# A minibinder against a PaaI family thioesterase

The target is a PaaI family thioesterase from Alphaproteobacteria.

Target sequence: MSVPPDRADRERPAPVPAPPPQGFVQLTGRGGYTTHNGPWYEKHDETGRLIRGFRVLPHHLNALGIIHGGLLSAFLDTTMGSAVWLATRRRAVTLRLQLDYLNNTRLNDWVEGVAECSGFDAEVAYVTARLYCRRHTLATGQGVFALLSPRRKD

Starting binder sequence: SEEEEKEDERLLEKVAKKALKQLAENYKKQTGKKLTKKEKKLFYKKIKARIEQVMKEAGLKLVDYDDDEKDELAYHTMYQMLNKLTKYVREQQ

In silico complex, binder last:
Amino acid sequence: MSVPPDRADRERPAPVPAPPPQGFVQLTGRGGYTTHNGPWYEKHDETGRLIRGFRVLPHHLNALGIIHGGLLSAFLDTTMGSAVWLATRRRAVTLRLQLDYLNNTRLNDWVEGVAECSGFDAEVAYVTARLYCRRHTLATGQGVFALLSPRRKD
Amino acid sequence: SEEEEKEDERLLEKVAKKALKQLAENYKKQTGKKLTKKEKKLFYKKIKARIEQVMKEAGLKLVDYDDDEKDELAYHTMYQMLNKLTKYVREQQ
């Protein structure tokens, strides 16, 4: 059963991941974190609702071989930030992010996330979110975001 | 001010042109088709109207946006129009 580790295993090309479902476009130009931890995708449904997605790849997994909880939180944080922008047209920074992790995923699963801004005032926006794979909810979340002032207004 | 309104209109044109360019690029990637001159003219008007609506509803002006905010607005407006463009072209067949 024991196979010694060697350089050949580290140099083998990774399997080509399955493509995203039809309609999803890869996120680009969204900063180094998204690039490094991607590829991540998005589409808009017929009503304009944003759906984010990604394929579970080896670099998304923790030491137990299941998806990293930190990756799920970062994916939802980005999704929530976009929901805030869509509702307020203002940029925002995360003040609080709370998640309940409900189910695990496996390599090559397609994960989707949605978020909705549930309310906002001049300074703060509140967001709810859900992460799912097929029929299973993987995580639910809520966030609080500080709205940034427009640069040209006091 | 009247100068800010003129600059806001200039920025509207700039953001709308960027959105239209992105619309044409993404439509071609998805369908293999180029926009016709008629489609470009129609959707440029729709893009401008949508941007105006969004900014008015938010109580914001384009002069208040930095370059990244204008880019995000252009991108999102383009994506909304991609769905509408696909439907429009199918209805013309």
């Amino acid at each position: 059963m024991s196979v010694p580790p060697d350089r050949a295993d580290r140099e083998r090309p990774a399997p080509v991941p399955a493509p995203p479902p039809q309609g999803f476009v890869q996120l680009t130009g969204r900063g180094g974190y998204t690039t490094h931890n991607g590829p991540w995708y998005e589409k808009h449904d017929e009503t304009g609702r944003l759906i984010r997605g990604f394929r579970v790849l080896p670099h998304h997994l923790n030491a137990l071989g299941i998806i990293h909880g930190g990756l799920l939180s970062a994916f939802l944080d980005t999704t929530m930030g976009s929901a805030v922008w869509l509702a307020t047209r203002r940029r925002a920074v995360t003040l609080r992010l709370q998640l309940d992790y409900l189910n695990n995923t496996r390599l090559n699963d397609w994960v989707e996330g949605v978020a909705e801004c549930s309310g906002f005032d001049a300074e703060v926006a509140y967001v709810t979110a859900r992460l799912y794979c097929r029929r299973h909810t993987l995580a639910t979340g809520q966030g609080v975001f500080a709205l940034l002032s427009p640069r040209r207004k006091d | 001010s009247e100068e800010e309104e003129k600059e806001d209109e200039r920025l509207l044109e700039k953001v709308a042109k960027k959105a239209l360019k992105q619309l044409a690029e993404n439509y071609k990637k998805q369908t293999g088709k180029k926009l016709t001159k008629k489609e470009k003219k129609l959707f440029y008007k729709k893009i401008k109207a949508r941007i105006e609506q969004v900014m008015k509803e938010a109580g914001l002006k384009l002069v208040d946006y930095d370059d990244d905010e204008k880019d995000e607005l252009a991108y999102h407006t383009m994506y909304q129009m991609l769905n509408k463009l696909t439907k429009y072209v199918r209805e013309q067949q």

Every structure here is predicted, and every judgment of binding is computed from those structures rather than measured.

## Around target W85 and R91

The first candidate carries E72->M, in the binder's third helix, and the model says it strengthens the interface. The glutamate already lies against target W85. Methionine keeps that contact and also reaches target R91, while binder D64 gains a backbone hydrogen bond with target R152. A flexible, nonpolar side chain probably suits the surface formed by an indole ring and an arginine's aliphatic stem. This becomes the baseline, the design on which further substitutions are made.

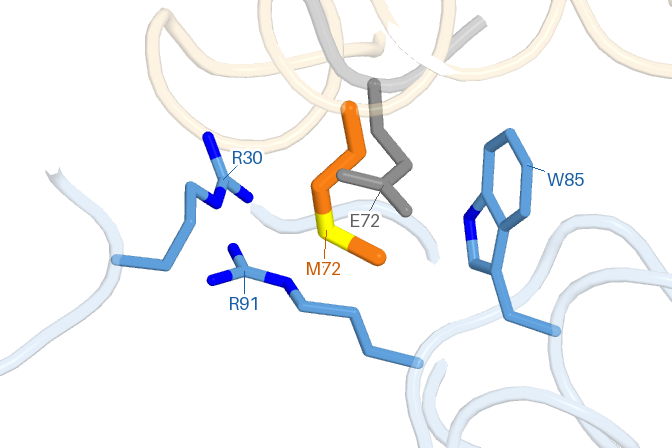
E72->M beside target R30, W85 and R91, with the old side chain in gray, the new one in orange and target residues in blue. In every panel, a dashed line is a polar contact in that particular model; the text follows the consensus of the predictions, so the two can differ.

One would expect D66->Q, in the loop before the third helix, to bind more weakly than the baseline. The aspartate forms salt bridges with target R91 and R151, whereas glutamine only grazes R91. Nearby, binder D64 loses its contact with target P150 and its backbone bond to R152. The negative charge seems to help seat this loop among the arginines, and D66 stays.

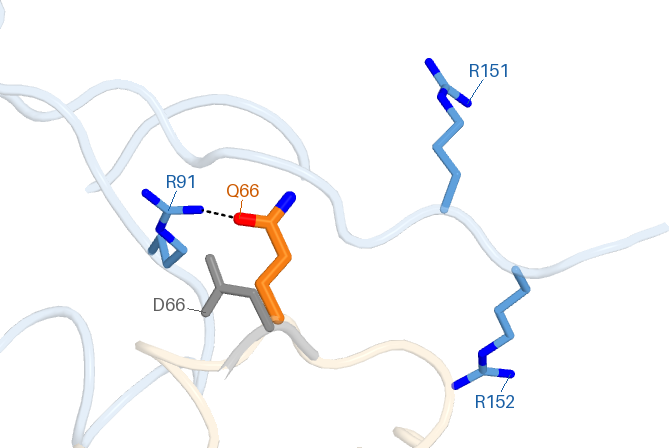
D66->Q with target R91, R151 and R152.

Applied together, D64->S in the loop and E69->F in the third helix strongly disfavor predicted binding. In the baseline, D64 touches target P150 and K153 and bonds to the backbone of R152, while E69 forms a salt bridge with target R91. The candidate cannot be placed reliably on the target, so there are no new contacts to read. Removing two acids beside a basic patch is a plausible cause, though neither substitution can be blamed individually. Both are dropped.

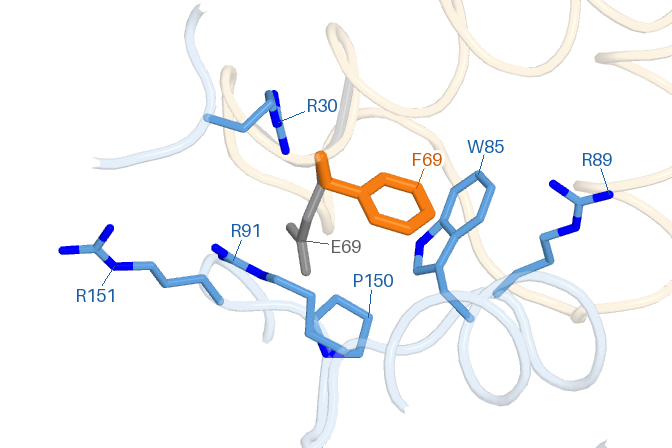
E69->F, laid onto the baseline pose, near target W85, R89, R91, P150 and R151.

L73->R, in the third helix, pushes predicted binding sharply downward. Leucine rests against target W85, and with arginine the model finds no dependable arrangement of the complex. The likely trouble is that a nonpolar contact gives way to a positive charge near target R89. The baseline keeps its leucine.

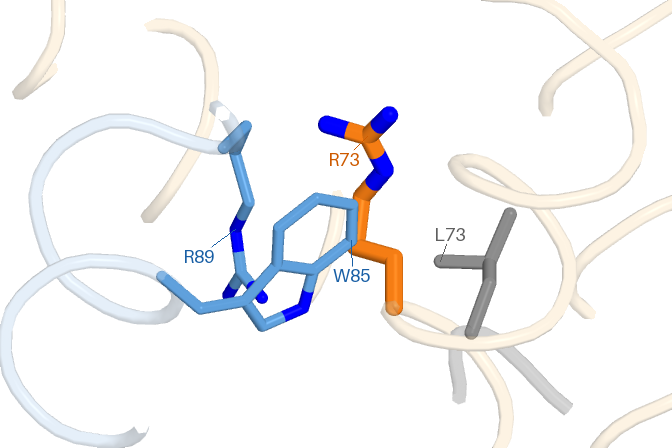
L73->R beside target W85 and R89.

## The strand at target E42 to H44

The Y79->L candidate, altered farther along the third helix, looks like a far better binder than the baseline in the prediction. Tyrosine contacts target V25 and H44, while the smaller leucine nestles against V25, E42, K43 and H44. Binder Q30 also gains a hydrogen bond to the backbone of target G23, and binder Q80 meets target H44. This suggests that a compact, branched side chain fits the site better and lets its neighbors settle closer. L79 joins M72 in the baseline.

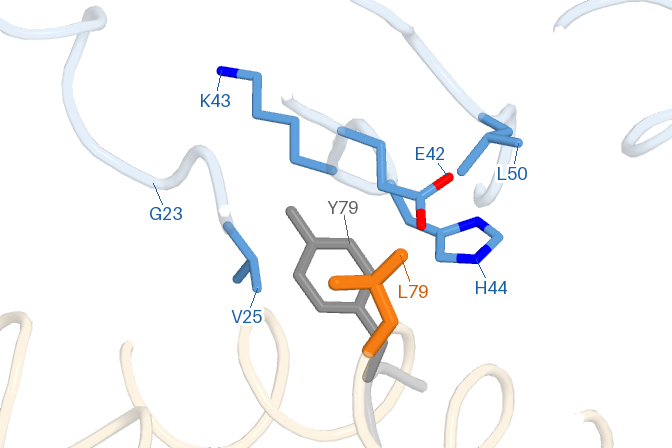
Y79->L among target G23, V25, E42, K43, H44 and L50.

## The arginine-rich target loops

With L60->Y, in the loop after the second helix, predicted binding is essentially unchanged. Leucine touches target R89 and P150. Tyrosine keeps P150 but trades R89 for R90, with which it also forms a hydrogen bond. The exchange appears to be roughly even, and the baseline is left as it is.

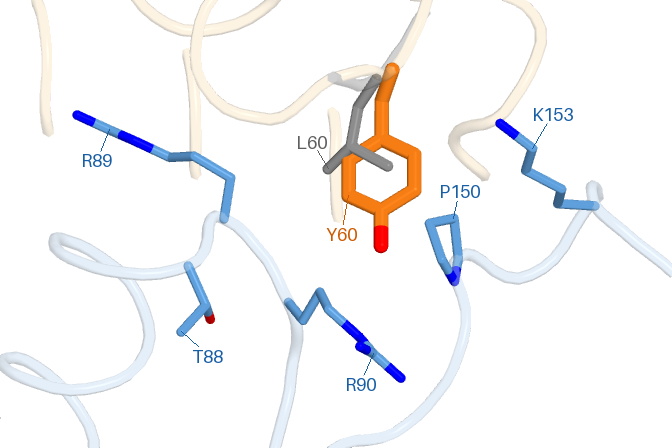
L60->Y near target T88, R89, R90, P150 and K153.

The model says E69->Q leaves the interface about as strong as before. Glutamate lies against target R91 and P150 and forms a salt bridge with R91. Glutamine stays against R91 and hydrogen-bonds to both it and target W85. Those neutral bonds may make up for the lost ion pair, so the charge here looks dispensable. E69 is retained.

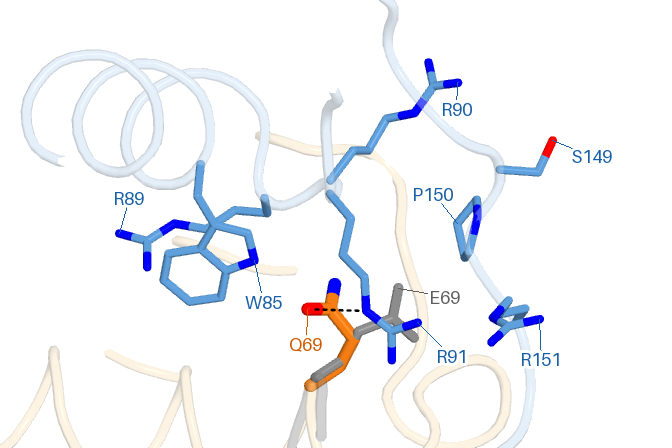
E69->Q with target W85, R91, P150 and their neighbors.

A candidate combining V63->E and D66->E, both in the binder loop, would be expected to bind about as tightly as the baseline. Valine only brushes target R152, and the glutamate replacing it finds no lasting partner. E66 keeps the salt bridge to target R91 but no longer leans on R151. Set beside D66->Q, this suggests that charge matters more than length at position 66. Neither substitution is adopted.

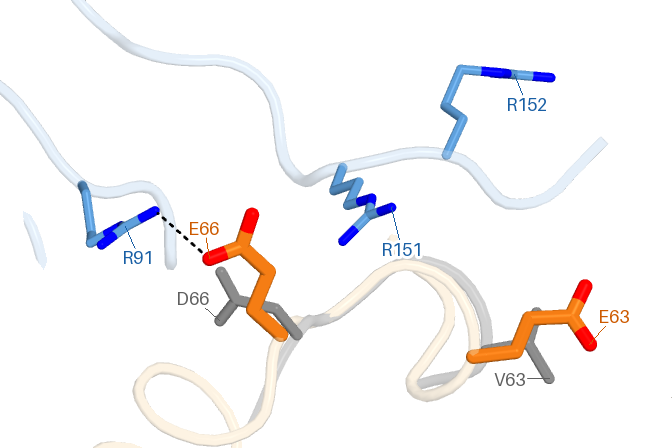
V63->E and D66->E with target R91, R151 and R152.

## Along the binder's third helix

Together, Y65->F in the preceding loop and L73->I in the helix disfavor binding in the model. Y65 touches target W85 and P150 and hydrogen-bonds to the backbone of target R89. Phenylalanine, lacking the hydroxyl, lies against W85 and R89 without that bond. In this baseline, position 73 only skims the same two residues, as either leucine or isoleucine. The missing bond is a tempting explanation, but contacts elsewhere also lapse, including binder M72 with target R91, and the substitutions are not tested apart. The pair is set aside.

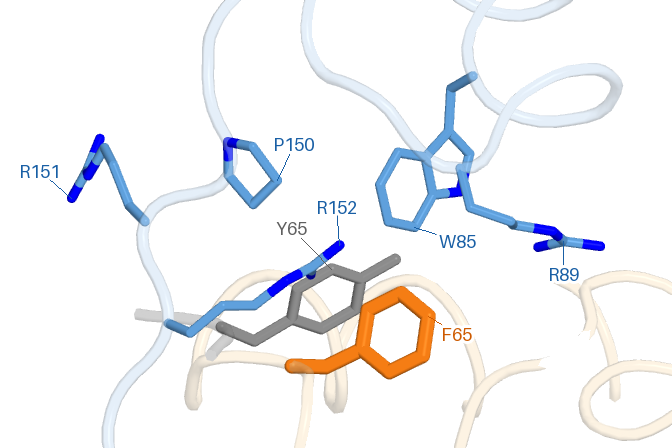
Y65->F among target W85, R89, P150, R151 and R152.

L79->S pushes computed binding downward. Serine hydrogen-bonds to target E42 and H44 but gives up leucine's broad contact with them and with V25 and K43. Binder Q30, Y75 and N83 also lose hydrogen bonds to the target. With both tyrosine and serine ranking below leucine, the site seems to favor a nonpolar side chain of moderate size. L79 stays.

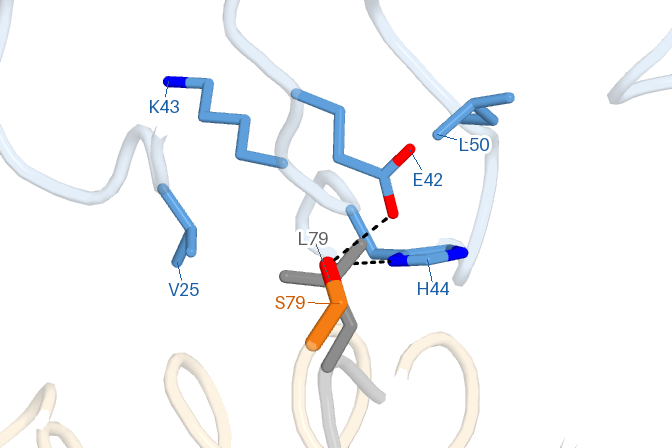
L79->S with target V25, E42, K43, H44 and L50.

As modelled, the E69->I candidate looks like a worse binder than the baseline. Isoleucine touches target W85 and R91 but can offer neither glutamate's salt bridge nor glutamine's hydrogen bonds. Binder D64 gains a salt bridge to target R151, while binder D66 loses contact with that arginine. Position 69 apparently needs a polar tip, charged or not, and the glutamate remains.

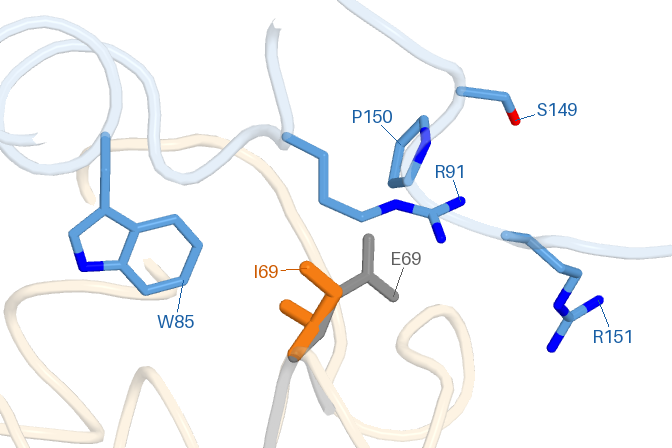
E69->I beside target W85, R91, S149, P150 and R151.

With R50->K in the second helix and L73->Y in the third, predicted binding deteriorates. Binder R50 sits near the like charge of target R89, whereas lysine makes no consistent contact. Tyrosine presses against target W85 and R89 more fully than leucine does, and binder L60 loses touch with R89. Less repulsion and more packing might be expected to help, so the contacts do not readily explain the result. Neither change is kept.

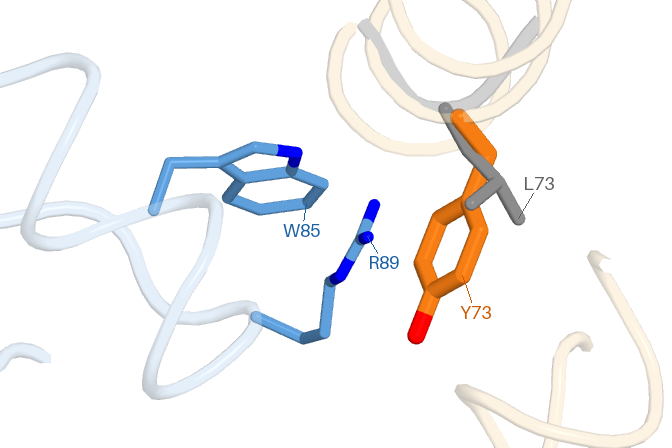
L73->Y beside target W85 and R89.

The model says Y75->H with N83->P, both in the third helix, leaves interface strength roughly intact. Histidine preserves the tyrosine's hydrogen bond to target E42, though with less packing. Proline gives up the asparagine's bond to the backbone of target D45 and only grazes H44 and D45. That bond therefore seems expendable, at least in this pairing. The baseline does not change.

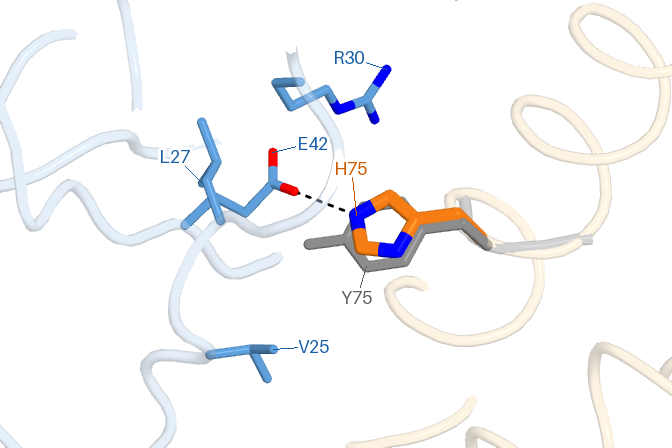
Y75->H with target V25, L27, R30 and E42.

## The rim of the interface and beyond

One would expect the candidate with L60->F and N83->P to bind more tightly than the baseline. Phenylalanine keeps the contact with target P150 and shifts from R89 to R90, while proline again forgoes the bond to target D45 and just brushes H44. Tyrosine makes a similar shift at position 60 without benefit, so an aromatic ring alone is no explanation. Neither substitution is tested by itself, and the credit belongs to the pair. Both enter the baseline.

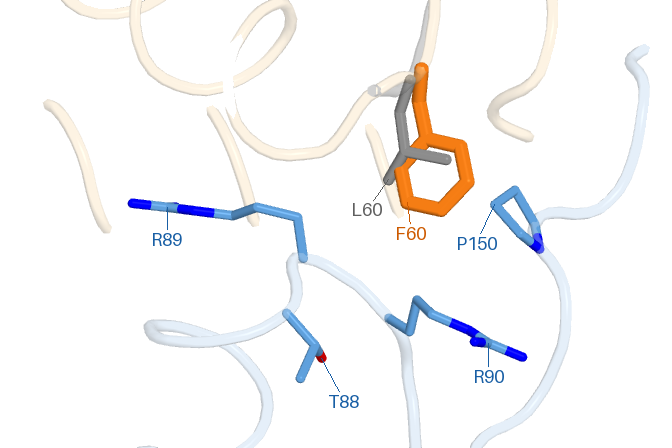
L60->F near target T88, R89, R90 and P150.

Applied to this baseline, E4->I in the first helix is neutral for predicted binding. Neither side chain makes a persistent contact with the target, which probably explains why even a large change in chemistry has so little effect. E4 stays.

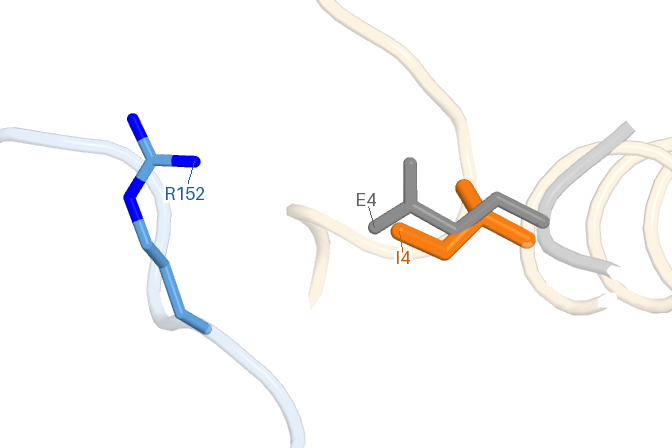
E4->I with target R152.

K70->R, in the third helix, moves predicted binding essentially nowhere. Lysine has no regular partner on the target, and arginine brings its positive charge close to target R152. Binder D68 also loses its salt bridge with target R91. Neither effect carries an evident cost, but nothing is gained and K70 is retained.

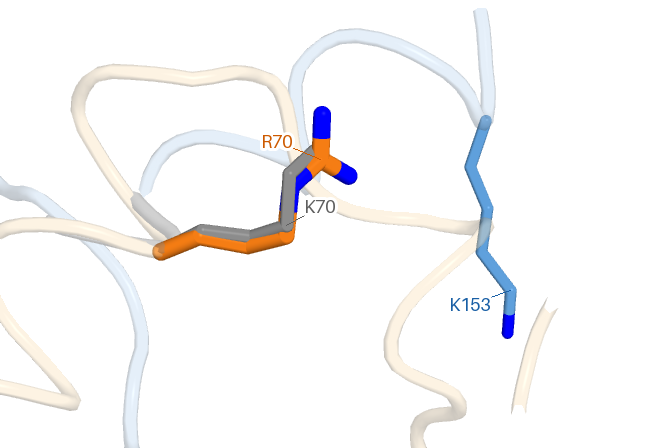
K70->R with target K153.

The V63->M candidate looks neither better nor worse than the baseline in the model. Methionine, like valine, makes only glancing contact with target R152. The salt bridge from binder D68 to target R91 again disappears without clear penalty, perhaps because binder D66 and E69 also pair with that arginine. The valine stays.

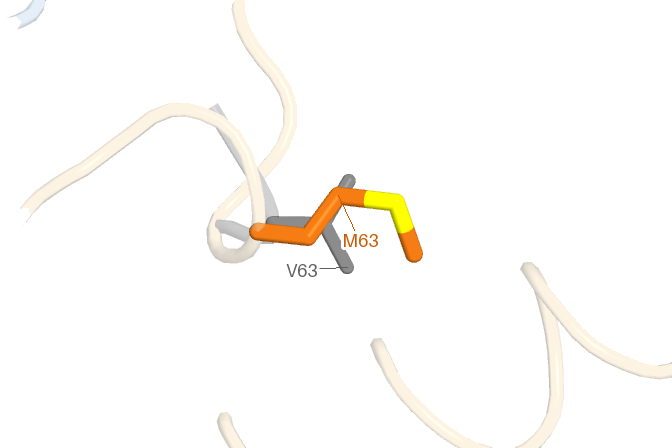
V63->M, with no target residue close enough to be drawn.

With N26->Q in the first helix and T36->S in the loop after it, computed binding remains about the same. Glutamine rests on target V25 as asparagine does, and position 36 has no stable contact either way. Binder Q30 loses its hydrogen bond to the backbone of target G23, apparently at little cost. These conservative substitutions are not taken up.

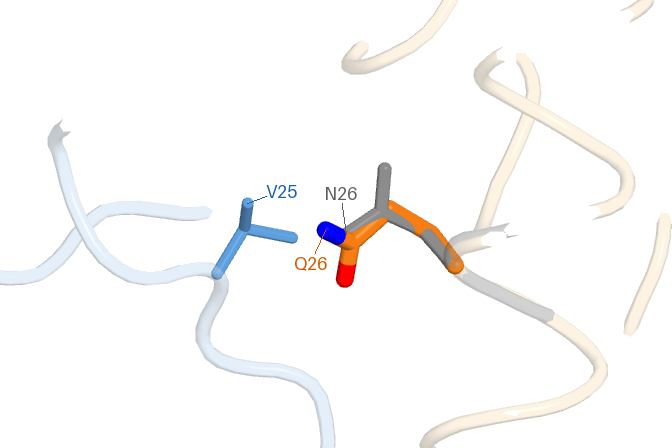
N26->Q beside target V25.

## The interface as a whole

The best design of the series carries L60->F, E72->M, Y79->L and N83->P. Its interface is modelled with confidence, and it is predicted to bind far better than the starting design.

Final binder sequence: SEEEEKEDERLLEKVAKKALKQLAENYKKQTGKKLTKKEKKLFYKKIKARIEQVMKEAGFKLVDYDDDEKDMLAYHTMLQMLPKLTKYVREQQ

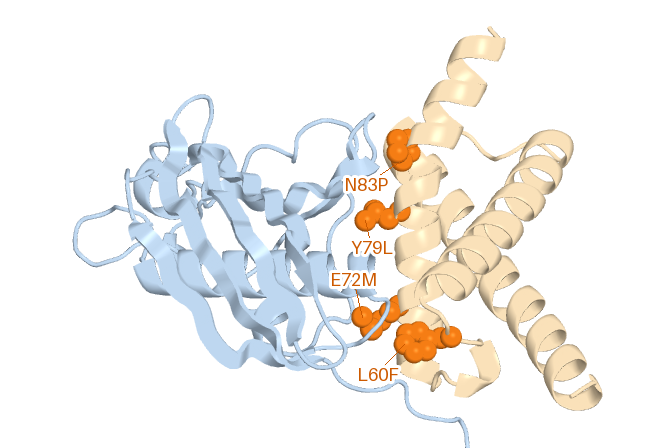
The whole final complex, with the target in pale blue, the binder in pale orange and the side chains that differ from the start as orange spheres.

The predictions favor a binder that lays well-fitted nonpolar side chains along its third helix. The clearest preference is for leucine at position 79, against target V25 and the E42 to H44 strand, followed by methionine at 72, across target W85 and R91. Leucine is the safest choice at 73, since every candidate that replaces it ranks lower, although only arginine is tested alone.

Facing target R91 and the P150 to R152 loop, the predictions favor an acid at binder position 66 and either glutamate or glutamine at 69. Binder D64 and Y65, which bond to the target backbone, are worth preserving, and F60 with P83 is favored, though the evidence for all of these comes from paired substitutions. Binder positions 4, 26, 36, 63, 70 and 75 tolerate the changes tried.

The models argue against a positive charge at 73, a loss of charge at 66, a purely hydrophobic residue at 69, and either a bulky tyrosine or a small polar serine at 79.